The target is a PadR family transcriptional regulator from a Xanthomonadales bacterium.

Target sequence: MGLAVIPGTLEMLALKAISLGPEHGFGVLQRIQACSGDVLQVEQGALYPALHRLEAQGWVEASWGISDNNRRAKYYAITAAGQQRLSSEASQWRGLVEATSRVLDSLAETGSMATGATR

Starting antibody Fv: VH: EVQLVESGAEVKKPGASVKVSCKASGYDFLSYPIHWVRQAPGQRLEWMGWILIKFGITKYSQKFQDRVTITRDTSASTAYMELSSLRSEDTAIYYCARDRDYDPETASEDEYVPLYYWGQGTLVTVSS VL: QSALTQPASVSGSPGQSITISCTGTSSNIGGYDGVSWFQQHPGKAPKLMLYDVSKRPSGVSSRFSGSKSGNTASLTISGLQAEDEADYYCSSPAPDARWVFGGGTKLTVL

Predicted structure:
Amino acid sequence: MGLAVIPGTLEMLALKAISLGPEHGFGVLQRIQACSGDVLQVEQGALYPALHRLEAQGWVEASWGISDNNRRAKYYAITAAGQQRLSSEASQWRGLVEATSRVLDSLAETGSMATGATR
Amino acid sequence: EVQLVESGAEVKKPGASVKVSCKASGYDFLSYPIHWVRQAPGQRLEWMGWILIKFGITKYSQKFQDRVTITRDTSASTAYMELSSLRSEDTAIYYCARDRDYDPETASEDEYVPLYYWGQGTLVTVSS
Amino acid sequence: QSALTQPASVSGSPGQSITISCTGTSSNIGGYDGVSWFQQHPGKAPKLMLYDVSKRPSGVSSRFSGSKSGNTASLTISGLQAEDEADYYCSSPAPDARWVFGGGTKLTVL
């Protein structure tokens, strides 16, 4: 069973996928899913608005090209600003994962164990 | 209004390289890919590759991938095709071509019309 | 083989219909709907006559029609006219946004 993408993370995942090389929208979707080992399920209805927002912010830029289906497709490439945004978002995400994991791993008196545990 | 104007005819010796230019006008050069297609005398059309102008992304025919390089100069609105290690069978007319994103008569934004605009062709002759 | 197979020549009389075949594989014609047909008169660049199997660009006569079945696409020209005498090429998409062409068919109008 696949996992839904956590709200608010899709733009970061799309930026990461695009940073691996320019790609059209459905290819970005496929790349996110493949990179997650097919664990994440990405809906097109969520992805395309996210791509539009990334472009509006100047984090990606777009150009028309040719898809694998010989159709007009919009290709996205990450910008310098997008690279900086990706780096910031990834750092913030990793911090959030660490912090929430500490909460989930907390035990009453073994809370001091978390201060001595490997991190 | 869309025009693709190619460089003039070339005569080359075997083993040399040739670089054909394709100057685009009448549209936003960055917005559309350019294809390169060749045709030996009396022979079939052969697709060589395309370039996505804005990002410089290329795809090449497997036949030519070891010898062809497609580039562009965005400030000059010009695409280039360079074919190296020329042989006599590379004697051909080399065309640049562009897709059309819709037919104005139908006003459909989803319509894709491949290889609609063509340059006039550049004859490259390879002889010893 | 990456080339599409077309007959070397076909002929017809004015007013007749003729059909030109274009045979590929499941990797190109059989797997894609993007088959195109080009007309080329001597000394001229190719002109797109059909795309997406059967669609005509603006300005192309309705005498030109196209179809596909399995790995074979067909161009039919009805009401043959002298001006139709030319070379005809098919093309298809191929994997990874690549393209292949047929060997061409010389149409003679007798």

The site centres on target strand residues E61 to I66 and N70 to A77, with D68 and N69 in the loop between them and P22 and Y48 nearby. Binder residues carry VH or VL throughout, and numbering is sequential along each chain. All structures and effects on binding described here come from computer prediction, and none has been measured in a laboratory. Each variant is compared with the incumbent, the best design so far.

Problem: What does VH Y102→F, in CDR-H3, do to the starting design?

Solution: It ranks better and becomes the incumbent. The tyrosine has no stable contact, whereas the phenylalanine lies against target W64, G65, I66 and R72 and hydrogen-bonds to R72 through its backbone. VL also gains contacts with target D68 and N70. A hydroxyl may be awkward to accommodate on a ring lying against this surface.

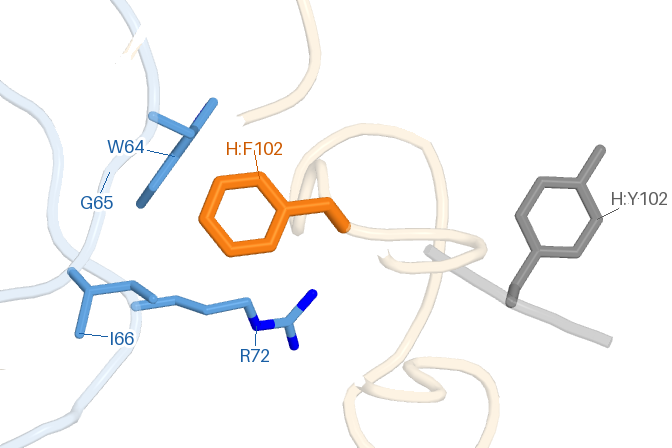
VH Y102→F beside target W64, G65, I66 and R72, with the old binder laid onto the new pose, the old side chain gray, the new one orange and target residues blue. Here and below, any dashes link polar atoms that lie close in one sampled model; a bond that most other predictions lack is treated as absent in the text.

Problem: How do VH P104→M in CDR-H3 and VL A97→K in CDR-L3 fare together?

Solution: The variant ranks far worse. In the incumbent, VH P104 rests on target W64 and R72, while VL A97 touches target I66 and pairs backbones with D68. The variant cannot be placed reliably. Lost proline rigidity or the lysine's bulk and charge could be responsible.

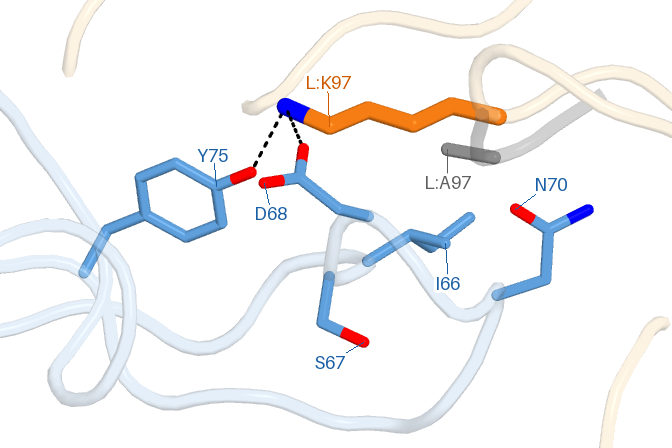
VL A97→K with target I66, S67, D68, N70 and Y75.

Problem: What follows from VL A94→L alone, in CDR-L3?

Solution: It ranks worse. The alanine's backbone hydrogen-bonds to target N70, which the leucine only grazes. In this version of the loop, the larger side chain probably shifts the backbone out of bonding position.

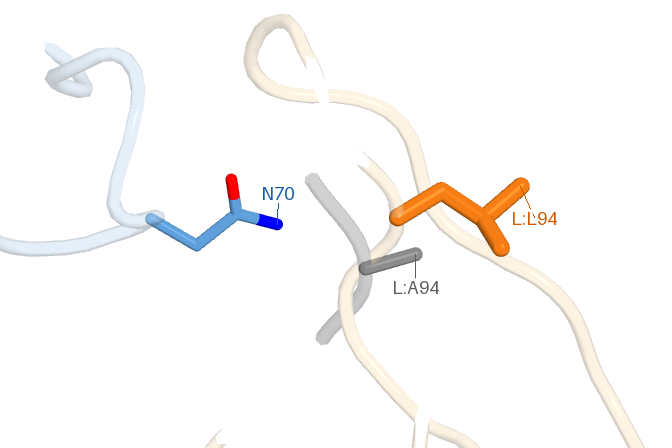
VL A94→L with target N70.

Problem: What if VH L30→S in CDR-H1, VH F102→D and VL Y32→H in CDR-L1 are combined?

Solution: The ranking is about the same, and the incumbent stays. VH position 30 skims target S63 either way. The aspartate gives up the phenylalanine's contacts, and the histidine loses the tyrosine's contact with target N70. VL D96 is no longer near the similarly charged target D68, which might offset those losses.

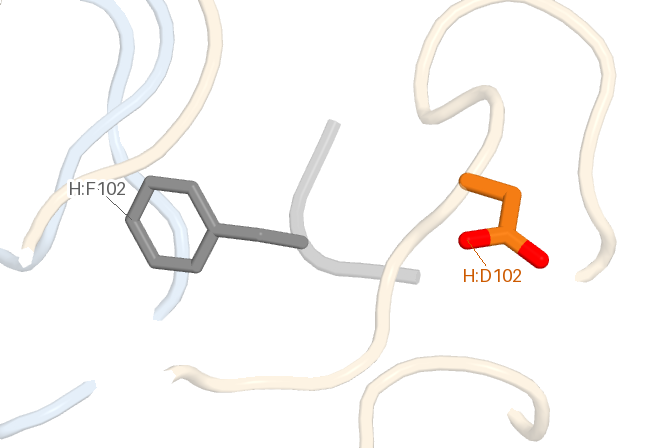
VH F102→D, with the old binder laid onto the new pose and no target residue near enough to draw.

Problem: Where does a variant with VH D103→Y and VH E109→W in CDR-H3, plus VL P93→H in CDR-L3, rank?

Solution: Far worse. Beforehand, VH D103 hydrogen-bonds to target W64, VH E109 forms a salt bridge with target R72, and VL P93 sits against target N70. Afterwards there is no trustworthy pose. Bulky rings may crowd the site while removing useful acidic groups, but no single mutation can be blamed.

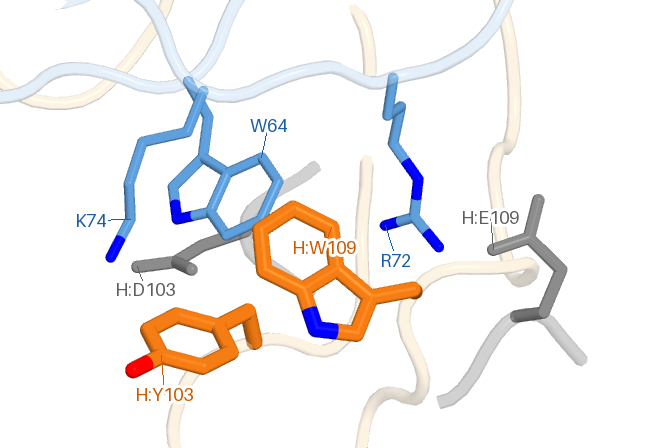
VH E109→W and VH D103→Y, laid onto the earlier design's pose, with target W64, R72 and K74.

Problem: How does the design respond to VH L52→D in CDR-H2 with VL D96→G in CDR-L3?

Solution: It ranks far worse, and the prediction settles on no clear arrangement. The leucine covers target G65 and Y75, and VL D96 shares a backbone hydrogen bond with target D68 despite their like charges. Burying a carboxylate in the leucine's place is a plausible cost, though it is not tested alone.

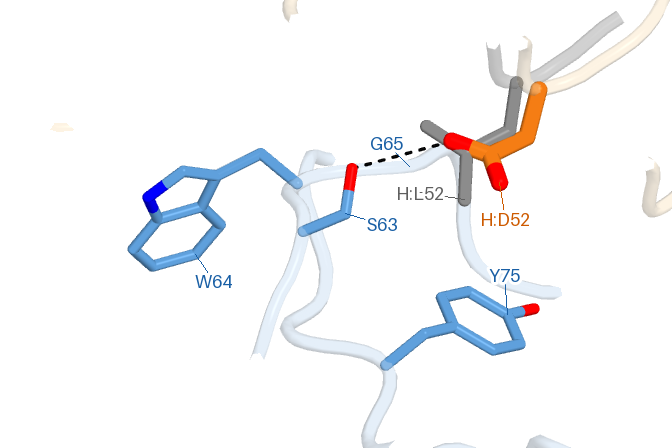
VH L52→D with target S63, W64, G65 and Y75.

Problem: What comes of pairing VH F102→R with VL A94→L?

Solution: The pair ranks worse. The arginine keeps none of the phenylalanine's contacts, and the leucine again loses the bond to target N70. Backbone bonds from VL D96 and VL A97 to target D68 also vanish, although packing appears on target I66 and N69. Since the leucine already ranks worse alone, the arginine's share is unclear.

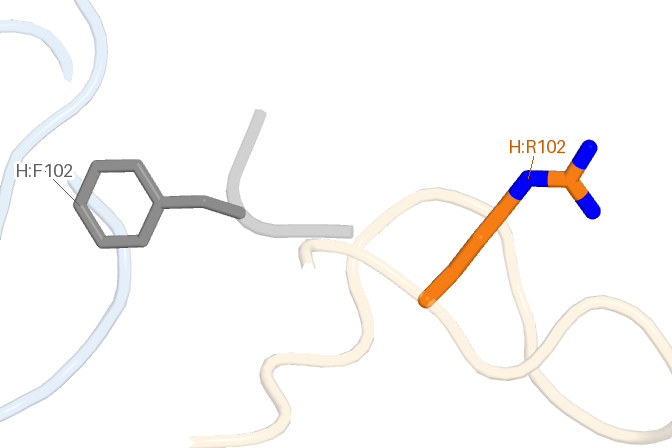
VH F102→R, with the old binder laid onto the new pose and no target residue within drawing range.

Problem: What is the effect of VH I57→V in CDR-H2 with VL P95→L in CDR-L3?

Solution: This variant ranks better, and both mutations are carried forward. The shorter valine keeps the contact with target P22 but loses Y75, while VL position 95 only brushes target D68 before and after. These contacts do not explain the gain.

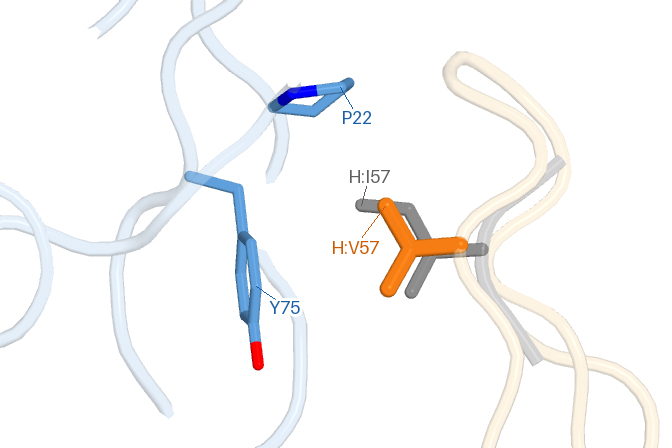
VH I57→V with target P22 and Y75.

Problem: How do VH P114→T in CDR-H3, VL K55→E in CDR-L2 and VL A97→G perform as a set?

Solution: They rank better and form the new incumbent. The first two positions make no lasting target contact in either form, and the glycine retains the backbone bond to target D68. Elsewhere, VH P33 meets target I66 and VH D99 gains a salt bridge with target R72, although the positive VH R100 also nears that arginine. VH F102 loses its backbone bond and its contacts with target G65 and I66. Removing a proline and adding a glycine may let the loops resettle, but the credit cannot be divided.

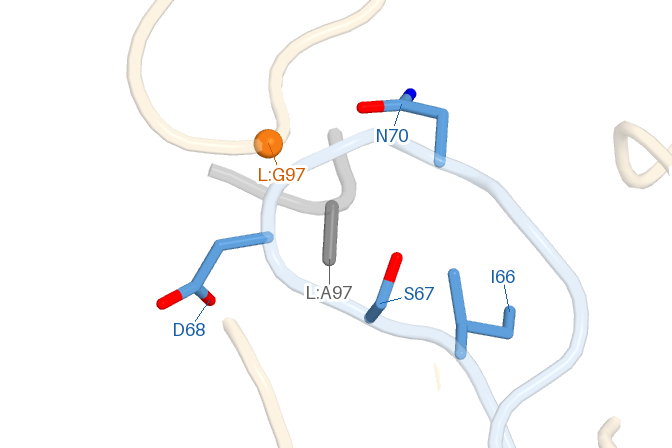
VL A97→G with target I66, S67, D68 and N70.

Problem: What happens with VH R100→E and VH F102→Y, both in CDR-H3?

Solution: The result ranks far worse. The glutamate turns a like-charge encounter with target R72 into a salt bridge, and the tyrosine touches target W64 and R72 just as phenylalanine does. The contacts leave the drop unexplained, though it agrees with the earlier preference for phenylalanine over tyrosine.

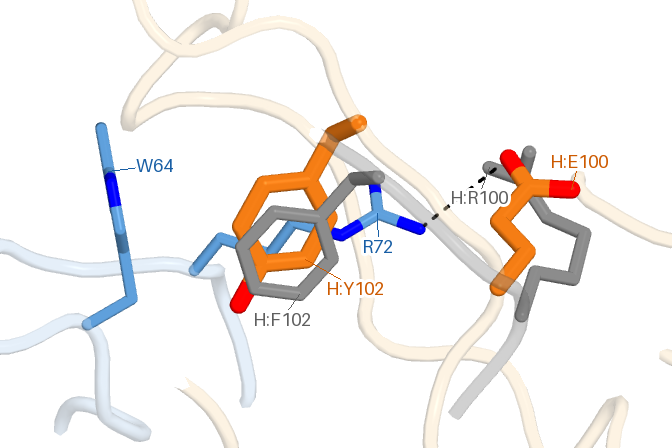
VH F102→Y and VH R100→E with target W64 and R72.

Problem: How does VL A94→L rank on the present incumbent?

Solution: About the same, so it is not kept. Here the alanine has no stable contact, and the leucine lightly touches target D68 and N70. VH Y112 gains packing on target N70, while VL D96 regains both its backbone bond and its like-charge encounter with target D68. The mutation may cost less now because the alanine has no hydrogen bond to lose.

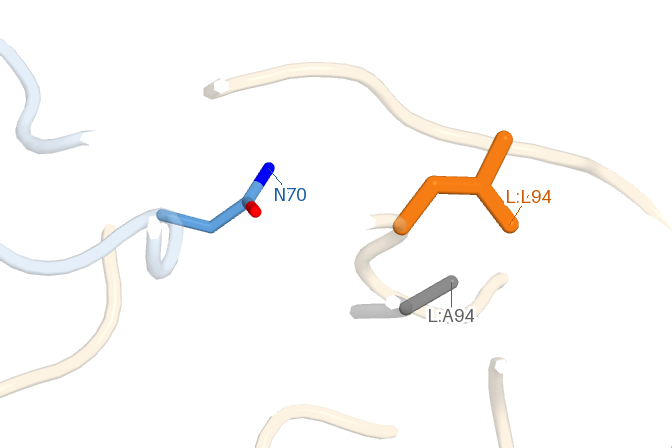
VL A94→L beside target N70.

Problem: What do VL L95→P and VL D96→G, neighbours in CDR-L3, change?

Solution: The ranking hardly moves, and the incumbent remains. The proline grazes target D68, where the leucine has no steady contact, and the glycine replaces the aspartate's faint touch with a backbone bond to D68. This tolerance suggests that VH L52→D was the more damaging half of its earlier pairing, although the background differs.

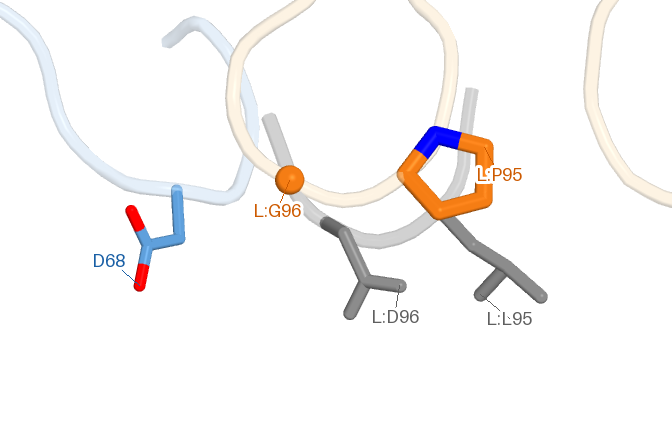
VL D96→G and VL L95→P with target D68.

Problem: How does a variant with VH F55→P and VH K59→R, both in CDR-H2, compare?

Solution: It ranks far worse. The phenylalanine spreads across target P22, E61, A62, S63, Y75, Y76 and A77, but proline reaches only P22. Either residue at VH position 59 forms a salt bridge with target D68, and CDR-H3 packing shifts around target R71 and R72. Losing the ring's broad footprint is the likeliest cause.

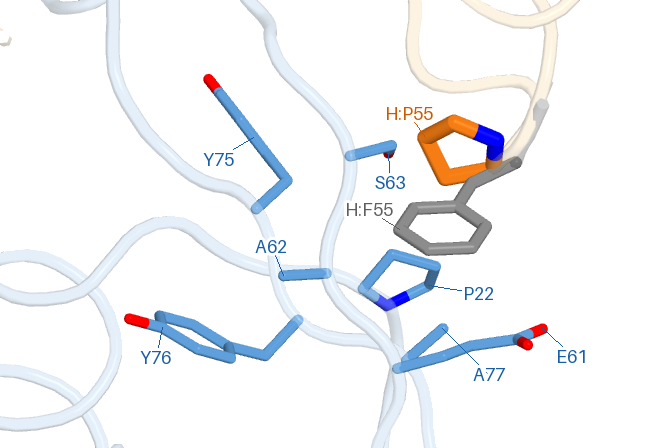
VH F55→P with target P22, E61 to S63 and Y75 to A77.

Problem: What results from VH F55→R together with VH A107→E and VH E111→R in CDR-H3?

Solution: The variant ranks far worse and has no dependable pose. Besides the phenylalanine, it replaces an alanine that rests on target W64 and a glutamate that holds target R72 through packing, a backbone bond and a salt bridge. Lost aromatic packing and a positive charge facing R72 could both contribute.

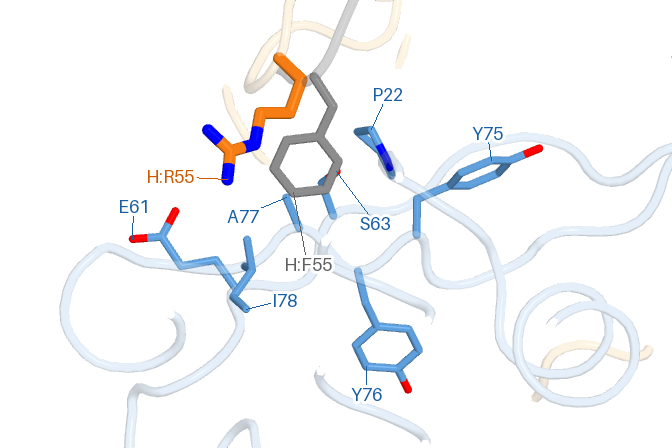
VH F55→R with target P22, E61, S63 and Y75 to I78.

The best design overall carries VH I57→V, VH Y102→F, VH P114→T, VL K55→E, VL P95→L and VL A97→G. It ranks far better than the start, and its interface is predicted with confidence.

Final sequence: VH: EVQLVESGAEVKKPGASVKVSCKASGYDFLSYPIHWVRQAPGQRLEWMGWILIKFGVTKYSQKFQDRVTITRDTSASTAYMELSSLRSEDTAIYYCARDRDFDPETASEDEYVTLYYWGQGTLVTVSS VL: QSALTQPASVSGSPGQSITISCTGTSSNIGGYDGVSWFQQHPGKAPKLMLYDVSERPSGVSSRFSGSKSGNTASLTISGLQAEDEADYYCSSPALDGRWVFGGGTKLTVL

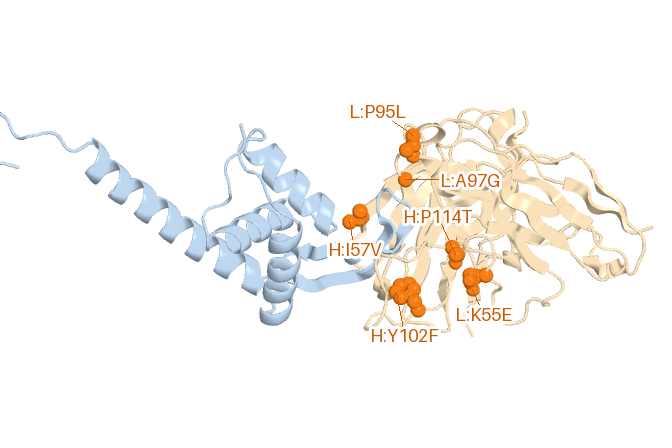
The final complex, with the target pale blue, the binder pale orange and side chains that differ from the start as orange spheres.

Against this target, the predictions favor nonpolar side chains over the strands: an aromatic ring at VH F55, aliphatic VH L52 and VH V57 on target Y75 and P22 respectively, and VH P33, VH W50 and VH V113 around target I66. VH F102 and the small VH A107 cover target W64. Phenylalanine is preferred to tyrosine at VH position 102, although one combination without a ring there holds level.

The favored charges are acidic VH D99 and VH E111 for target R72, and basic VH K54 and VH K59 for target E61 and D68. CDR-L3 meets target D68 and N70 through backbone bonds and packing by VL P93 and VL W99, with a small residue at VL position 97.

The predictions argue against putting charges into the nonpolar CDR-H2 patch, removing its ring, or adding bulk and positive charge around target W64 and R72. These warnings rest on combined mutations, and even a new salt bridge does not guarantee a better ranking.